# A nanobody against a LuxR-type helix-turn-helix protein

A glutamine sits in a short loop at this binding site, met by side chains from both the framework and CDR3 of a nanobody. It belongs to the target, an HTH luxR-type domain-containing protein from Bacillota.

Target sequence: MSTYRPEKILDRLTPREIELLQKLVQSQSMKELAKELYISERTLYNHLTNIYSKLDASNLIEAYNKAMELGYINPVM

Starting nanobody: QVQLVQSGGGLVQAGGSLRLSCAASVRISDIFKIGWYRQAPGKQRELVADIIGGSASNYADSGKGRFTISRDNAKNTVYLQMNRLKPEDTAVYYCHAWSLLDGDFNAWGQGTQVTVSS

The predicted pose of the binder on its target:
């Protein structure tokens, strides 16, 4: 039932992945986000795939909320 | 496709209040970011406030403490309550949504004029 897996230790978000999530506050689209990060959209979606896996999330809404819950990013104000 | 229909706005005296409404064609909980931008003549469009991830409110400094963004999920509507309005709040206000329902989709409302007279 419970599985202890080291992925919480080995699968922490990288500084670049945290930066990506933080920049969502100012971005209006994936295209704009990729431009702000100076990467291609393909590279952006690869980062998102890794983020989703690390956070056990199925979409950007879930990933963003889990990242806030886990303390990777702060609530905006 | 997400469609946004705005209502509210108009002419109000300084110190007054207005509430802007933005009704979405889909559930607000399925929209990554939804909120308000404004554009005054000769200026760039700027963020006023939005809701991110369905729950977190984000406010620009210009309206912080005077403006409140809220949502009514049953009506698929987001509201911007603007209090203690100043002439510098005069602008066209646009509702904006970044939806993920059909991939990376952006929608803008039609815009509503807010005019604050001294």
């Amino acid at each position: 039932m419970s599985t202890y897996r080291p992925e919480k230790i080995l699968d922490r978000l990288t500084p670049r992945e945290i930066e990506l999530l933080q920049k969502l506050v100012q971005s209006q689209s994936m295209k704009e986000l990729a431009k702000e990060l100076y990467i291609s959209e393909r590279t952006l979606y690869n980062h998102l795939t890794n983020i989703y896996s690390k956070l056990d999330a199925s979409n950007l809404i879930e990933a963003y909320n889990k990242a806030m819950e886990l303390g990777y990013i702060n609530p905006v104000m | 496709q997400v469609q946004l229909v705005q209502s509210g706005g108009g002419l109000v005296q300084a110190g007054g209040s207005l509430r802007l409404s933005c009704a979405a064609s889909v559930r607000i909980s399925d929209i990554f970011k939804i909120g308000w931008y404004r554009q005054a003549p000769g200026k760039q469009r700027e963020l006023v406030a939005d809701i991110i991830g369905g729950s977190a409110s984000n406010y620009a400094d210009s309206g912080k403490g005077r403006f409140t963004i809220s949502r009514d999920n049953a009506k698929n509507t987001v509201y911007l309550q603007m209090n203690r309005l100043k002439p510098e709040d005069t602008a066209v206000y646009y509702c904006h949504a970044w939806s993920l329902l059909d991939g990376d989709f952006n929608a803008w409302g039609q815009g509503t004029q807010v005019t604050v007279s001294s």

Numbering runs sequentially along each chain and follows no antibody scheme. All structures and outcomes here come from computational prediction, and none is measured.

The glutamine, target Gln28, contacts binder Tyr37, His96, Trp98 and Asn106. Nearby, the target's helices present a hydrophobic patch of Leu24, Leu60, Ile61 and Tyr64. Each candidate is made from and compared with the current lead, initially the starting nanobody.

## Glycine in place of Leu101

With glycine in place of binder Leu101, predicted affinity falls. Neither residue holds a steady target contact, yet elsewhere in CDR3 Asp104 loses its contact with target Ser29, and Asn106 its hydrogen bond to the target's Gln28 backbone. Glycine may loosen the loop.

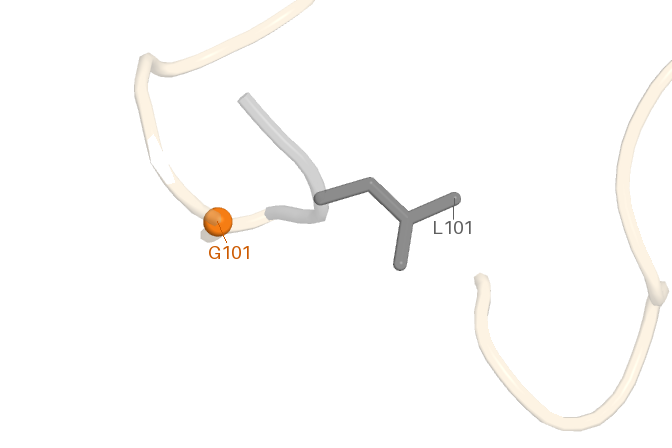
Glycine in place of Leu101, with the old binder overlaid on the new pose and no target residue near enough to draw; close-ups show old side chains gray, new ones orange and target residues blue. These views use one predicted model apiece and draw its polar contacts as dashes; the text follows the consensus of the predictions, so the two can differ.

## Leucine in place of Trp98, glutamate in place of Asp104

Leucine at 98 and glutamate at 104 send computed binding sharply down. In the lead's CDR3, Trp98 lies across target Leu24 and Ser27 through Met30, while Asp104 hydrogen-bonds to the Met30 backbone. The candidate has no reliable placement. Losing the broad indole is a plausible cause, but the two effects cannot be separated here.

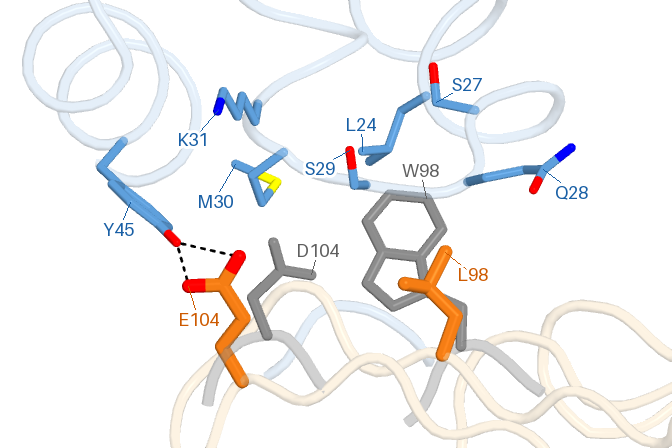
Leu98 and Glu104 with target Leu24, Ser27 through Lys31, and Tyr45.

## Tyrosine in place of Phe32, valine in place of Asn106

A nanobody with tyrosine at 32 and valine at 106 is expected to be a much weaker binder. Phe32 of CDR1 normally rests on the hydrophobic patch, where an added hydroxyl could be costly to bury. Valine also cannot reproduce the side-chain hydrogen bonding of Asn106. The pose is uncertain, and either substitution could be responsible.

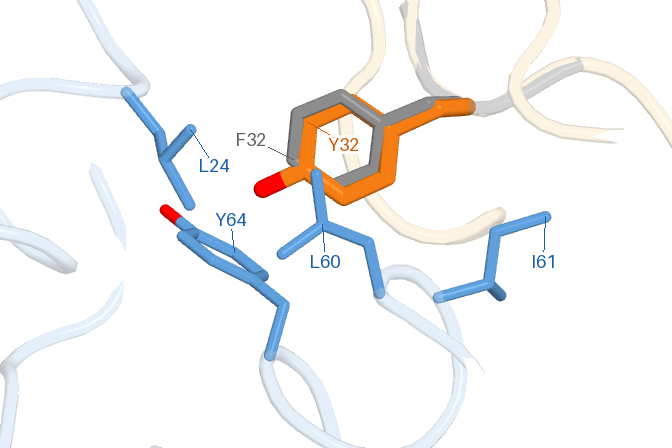
Tyrosine in place of Phe32, overlaid on the earlier pose with target Leu24, Leu60, Ile61 and Tyr64.

## Arginine in place of Trp98

Arginine in place of binder Trp98 is predicted to be severely damaging, and no dependable complex emerges. A flexible, charged side chain probably cannot replace the flat surface that tryptophan lays over the target loop.

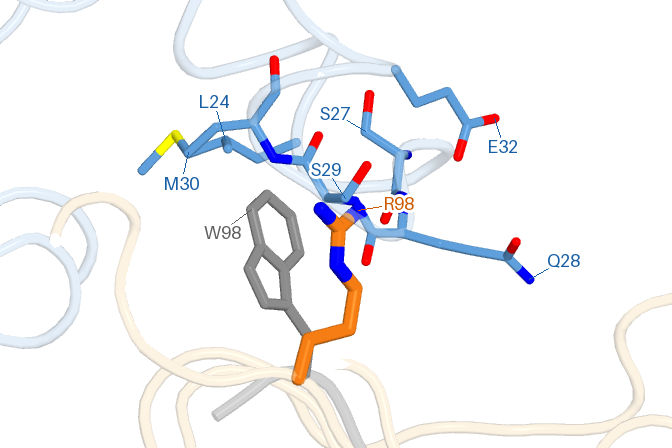
Arg98 overlaid on the earlier pose, with target Leu24, Ser27 through Met30, and Glu32.

## Lysine in place of Asn106

Predicted affinity falls steeply with lysine in place of binder Asn106. Asparagine hydrogen-bonds to the backbone of target Gln28, whereas the lysine candidate cannot be placed with confidence. Its length or positive charge may suit this edge of the loop poorly.

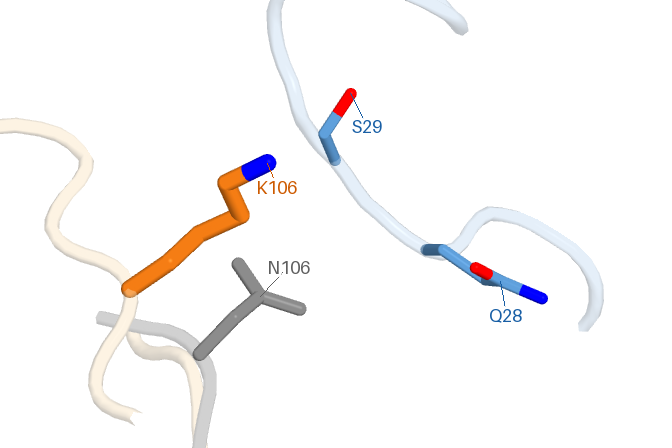
Lysine in place of Asn106, beside target Gln28 and Ser29.

## Leucine in place of Phe32

Leucine in place of binder Phe32 takes computed binding far down and leaves the pose unresolved. Leucine is also nonpolar, so the target's hydrophobic patch seems to need the size and flat shape of the ring as well.

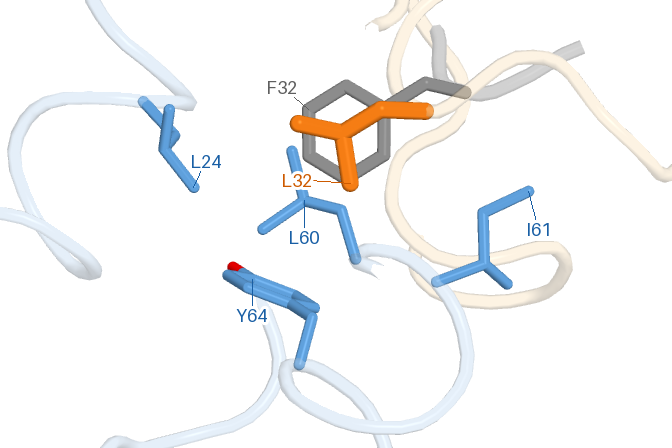
Leucine in place of Phe32, with target Leu24, Leu60, Ile61 and Tyr64.

## Lysine in place of His96

Lysine in place of His96 is expected to give a far weaker binder. The histidine, at the base of CDR3, rests against target Gln28. No trustworthy pose shows what lysine does, but its charge may be hard to accommodate where a compact, often neutral ring fits.

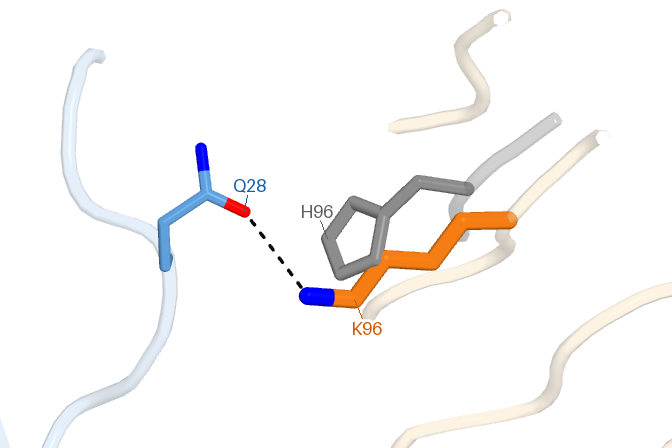
Lysine in place of His96, beside target Gln28.

## Alanine in place of Gly53, glutamate in place of Asp104

With alanine at 53 and glutamate at 104, predicted affinity rises. In CDR2, Gly53 offers a backbone hydrogen bond to target Asn65, while alanine brings a methyl group and leans on target Tyr64. Glu104 keeps the hydrogen bond and packing with target Met30 but leaves target Ser29, and binder Leu101 now reaches target Asn59. The added packing may explain the gain, though neither substitution can be credited alone. Both pass into the current lead.

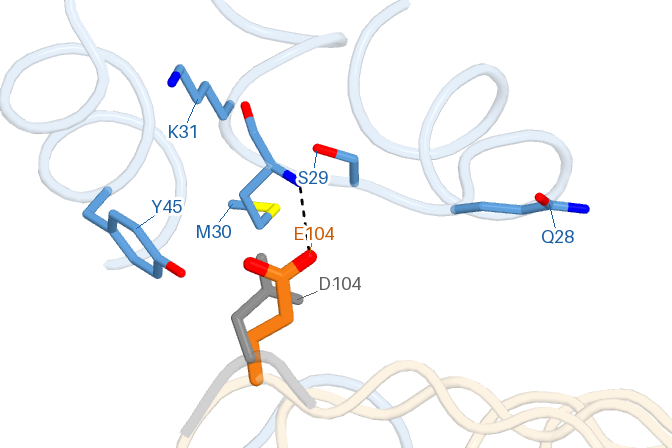
Glutamate in place of Asp104, with target Gln28 through Lys31 and Tyr45.

## Tyrosine in place of Phe32, phenylalanine in place of Trp98

Tyrosine at 32 with phenylalanine at 98 is predicted to be highly damaging. The nanobody adopts a different pose: Tyr32 hydrogen-bonds to target Glu41 and touches Tyr45, while Phe98 meets target Tyr45, Leu48, Thr49 and Tyr52. Both positions have left their former partners, suggesting that aromatic character alone does not preserve the fit.

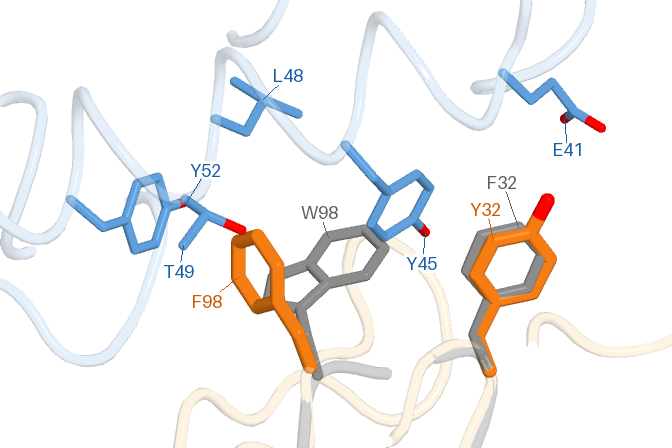
Tyr32 and Phe98 with target Glu41, Tyr45, Leu48, Thr49 and Tyr52, the old binder overlaid on the new pose.

## Isoleucine in place of Leu100 and of Asn106

Computed binding goes up with isoleucine at both 100 and 106 in CDR3. Leu100 touches target Met30 and Leu60, whereas Ile100 in this model keeps only Leu60. Ile106 trades the hydrogen bond to target Gln28 for packing against target Ser29. That bond is apparently dispensable in this setting, although which substitution helps is unknown. The current lead takes both.

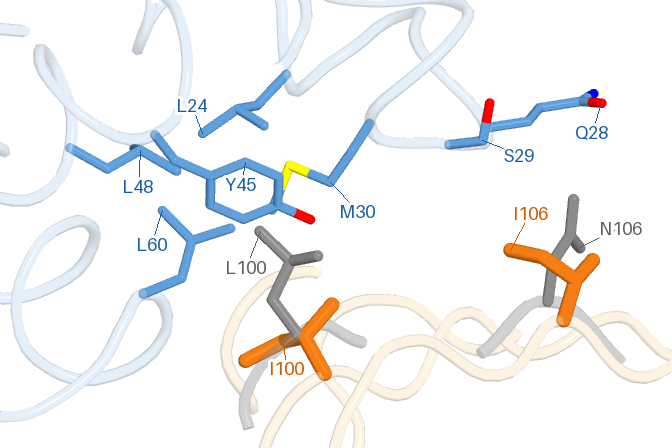
Ile100 and Ile106 among target residues including Gln28, Ser29, Met30 and Leu60.

## Valine in place of Ser29, glycine in place of Lys33

Valine at 29 and glycine at 33, both in the binder's CDR1, make predicted affinity fall sharply. Binder Ser29 only grazes target Ile61, but Lys33 hydrogen-bonds to the target backbone at Leu24, Val25 and Ser27. Removing that network is the likelier reason that no convincing pose remains, though the pair does not prove it.

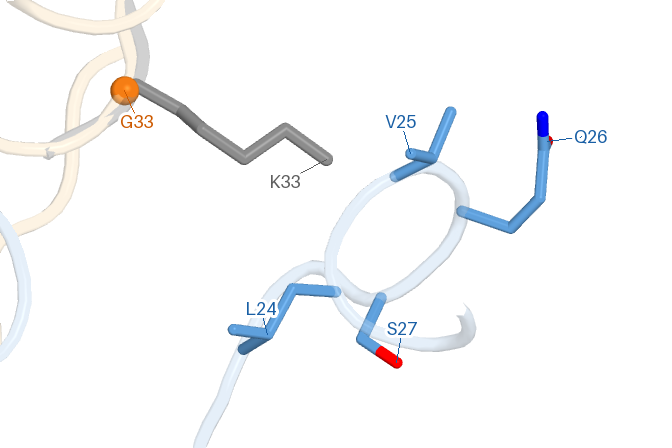
Glycine in place of Lys33, overlaid on the earlier pose with target Leu24 through Ser27.

## Tryptophan in place of Asp30, glutamate in place of Phe32

The candidate with tryptophan at 30 and glutamate at 32 is expected to bind far more weakly. Binder Asp30 merely brushes target Ile61, while Phe32 covers the hydrophobic patch. The new contacts are uncertain. A carboxylate would probably be costly on that patch, and the bulky tryptophan may add to the trouble.

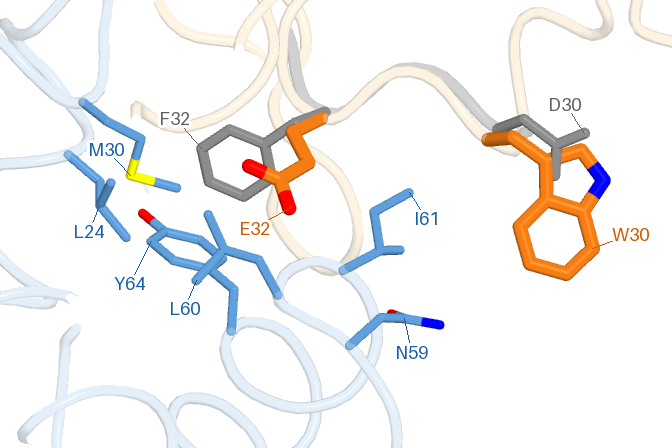
Trp30 and Glu32 overlaid on the earlier pose, near target Leu24, Leu60, Ile61 and Tyr64.

## Aspartate in place of Asn58

Computed binding goes down with aspartate in place of Asn58 in CDR2. Both residues touch target Val76, so the contacts do not explain the drop. A negative charge beside that nonpolar side chain is one possible cost.

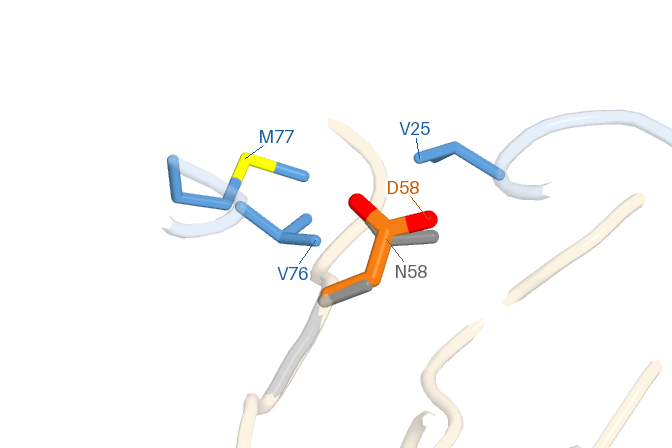
Aspartate in place of Asn58, with target Val25, Val76 and Met77.

## Asparagine in place of Gly54

Asparagine in place of binder Gly54 is predicted to be advantageous, and it joins the current lead. Neither residue contacts the target consistently, so the gain has no direct explanation. An effect on the shape of CDR2 is possible.

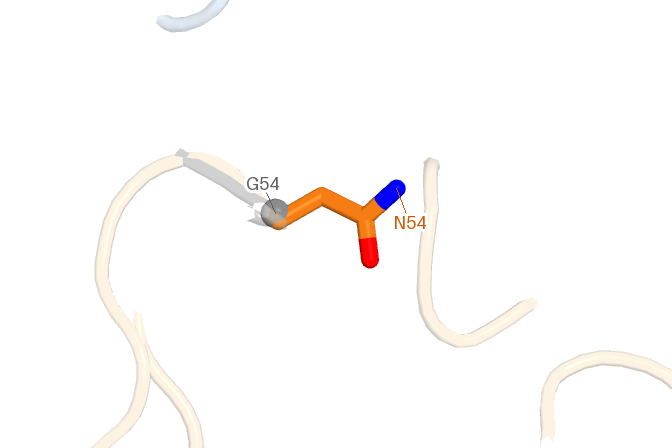
Asparagine in place of Gly54, with no target residue close enough to draw.

## Asparagine in place of Phe32, leucine in place of Ala53

Asparagine at 32 and leucine at 53 bring a large fall in predicted affinity, with no settled pose. In the lead, Ala53 fits against target Ile61 and Tyr64, which Phe32 also touches, and its backbone hydrogen-bonds to target Asn65. Leucine may crowd this corner, while asparagine would cover the patch poorly.

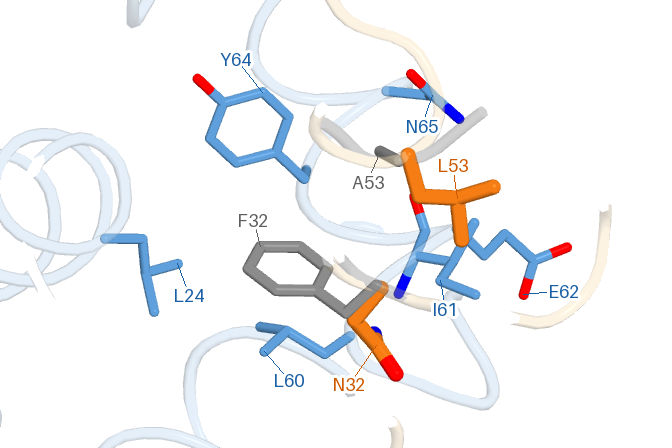
Asn32 and Leu53 overlaid on the earlier pose, near target Leu24, Leu60, Ile61, Tyr64 and Asn65.

## Aspartate in place of Ser55, glycine in place of Ala56

Aspartate at 55 with glycine at 56 is predicted to be very damaging. The lead's Ser55 hydrogen-bonds to target Asn65, and Ala56 lightly touches target Met68 and Val76. Aspartate could disturb the bond and glycine could loosen CDR2, but the model is too uncertain to say.

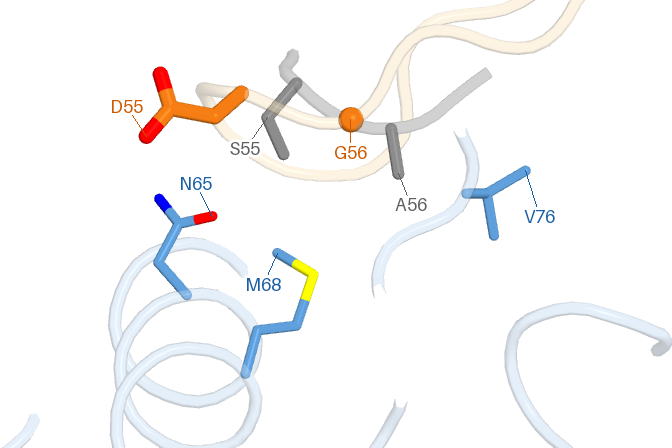
Asp55 and Gly56 with target Asn65, Met68 and Val76.

## Arginine in place of Lys33, tyrosine in place of Ala53

Computed binding drops heavily with arginine at 33 and tyrosine at 53, and the nanobody finds no reliable position. Arginine keeps the charge, but its broad guanidinium may not fit the target backbone as lysine does. Tyrosine may equally be too large for alanine's space beside target Ile61 and Tyr64.

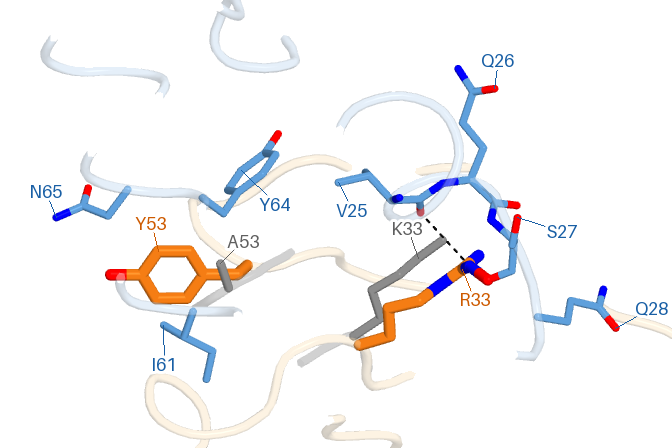
Arg33 and Tyr53 with target Val25 through Gln28, Ile61, Tyr64 and Asn65.

## Glutamine in place of Lys33

Glutamine in place of Lys33 is expected to make a much weaker binder, with no well-defined pose. This candidate isolates the lysine. Its ammonium group probably caps backbone carbonyls where the target helix ends, around Leu24, Val25 and Ser27, a job that a shorter, neutral amide would do poorly.

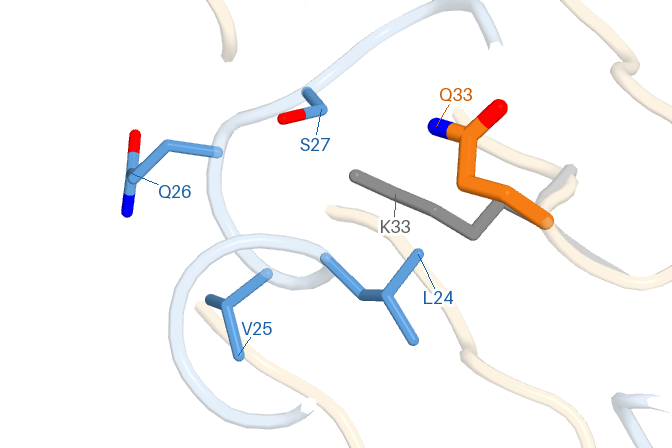
Glutamine in place of Lys33, overlaid on the earlier pose with target Leu24 through Ser27.

## Valine in place of Ala56, aspartate in place of Tyr59

With valine at 56 and aspartate at 59, predicted affinity falls a long way. These CDR2 positions lose their faint contacts, Ala56 with target Met68 and Val76 and Tyr59 with target Met77. Binder Ser55 also loses its hydrogen bond to target Asn65, which suggests that the pair disturbs the wider loop.

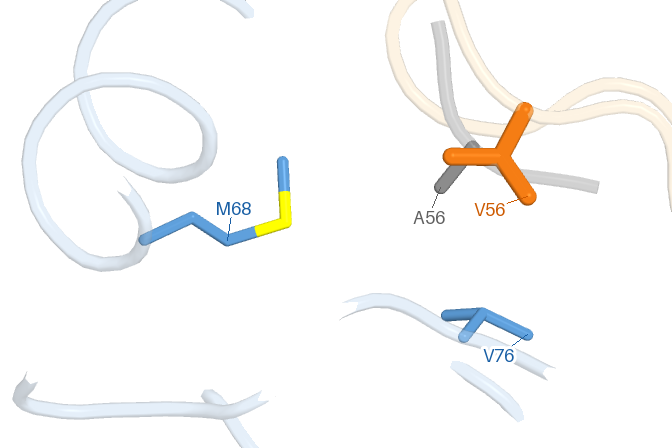
Valine in place of Ala56, with target Met68 and Val76.

## The final design and what the target wants

The best design carries alanine in place of Gly53, asparagine in place of Gly54, isoleucine in place of Leu100, glutamate in place of Asp104 and isoleucine in place of Asn106. It is expected to be a much stronger binder than the starting nanobody, and its interface is modelled with confidence.

Final nanobody: QVQLVQSGGGLVQAGGSLRLSCAASVRISDIFKIGWYRQAPGKQRELVADIIANSASNYADSGKGRFTISRDNAKNTVYLQMNRLKPEDTAVYYCHAWSILDGEFIAWGQGTQVTVSS

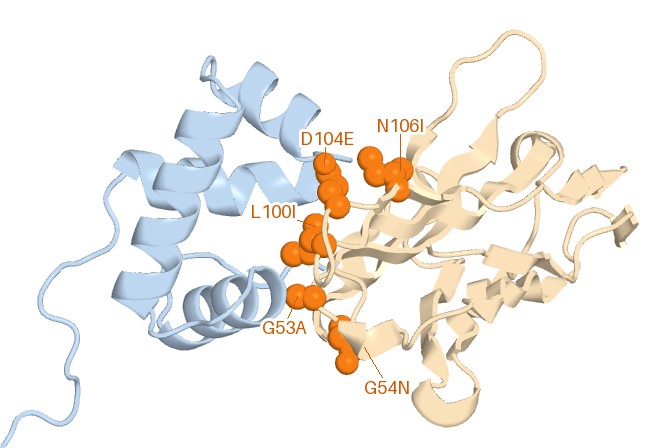
The final complex, with the target pale blue, the binder pale orange and the side chains that differ from the start as orange spheres.

The predictions favor keeping the binder's core intact: a phenyl ring at 32 on the hydrophobic patch, lysine at 33 against the backbone at the helix end, histidine at 96 against target Gln28, and tryptophan at 98 across the target loop. At each, a lone substitution causes a large computed loss.

Around that core they favor modest changes. Alanine at 53, against target Ile61 and Tyr64, is favored together with glutamate at 104, which bonds to the target's Met30 backbone. Isoleucines at 100 and 106 are likewise supported as a pair, finally touching target Met30 and Leu60, and target Ser29, respectively. In CDR2, the predictions prefer asparagine at 54 and designs that keep Ser55 bonded to target Asn65.

They disfavor new charges at binder positions 58, 96, 98 and 106, and glycine at 101. Bulky residues at 53 and aspartate at 55 or 59 also look risky, although those appear only alongside other substitutions.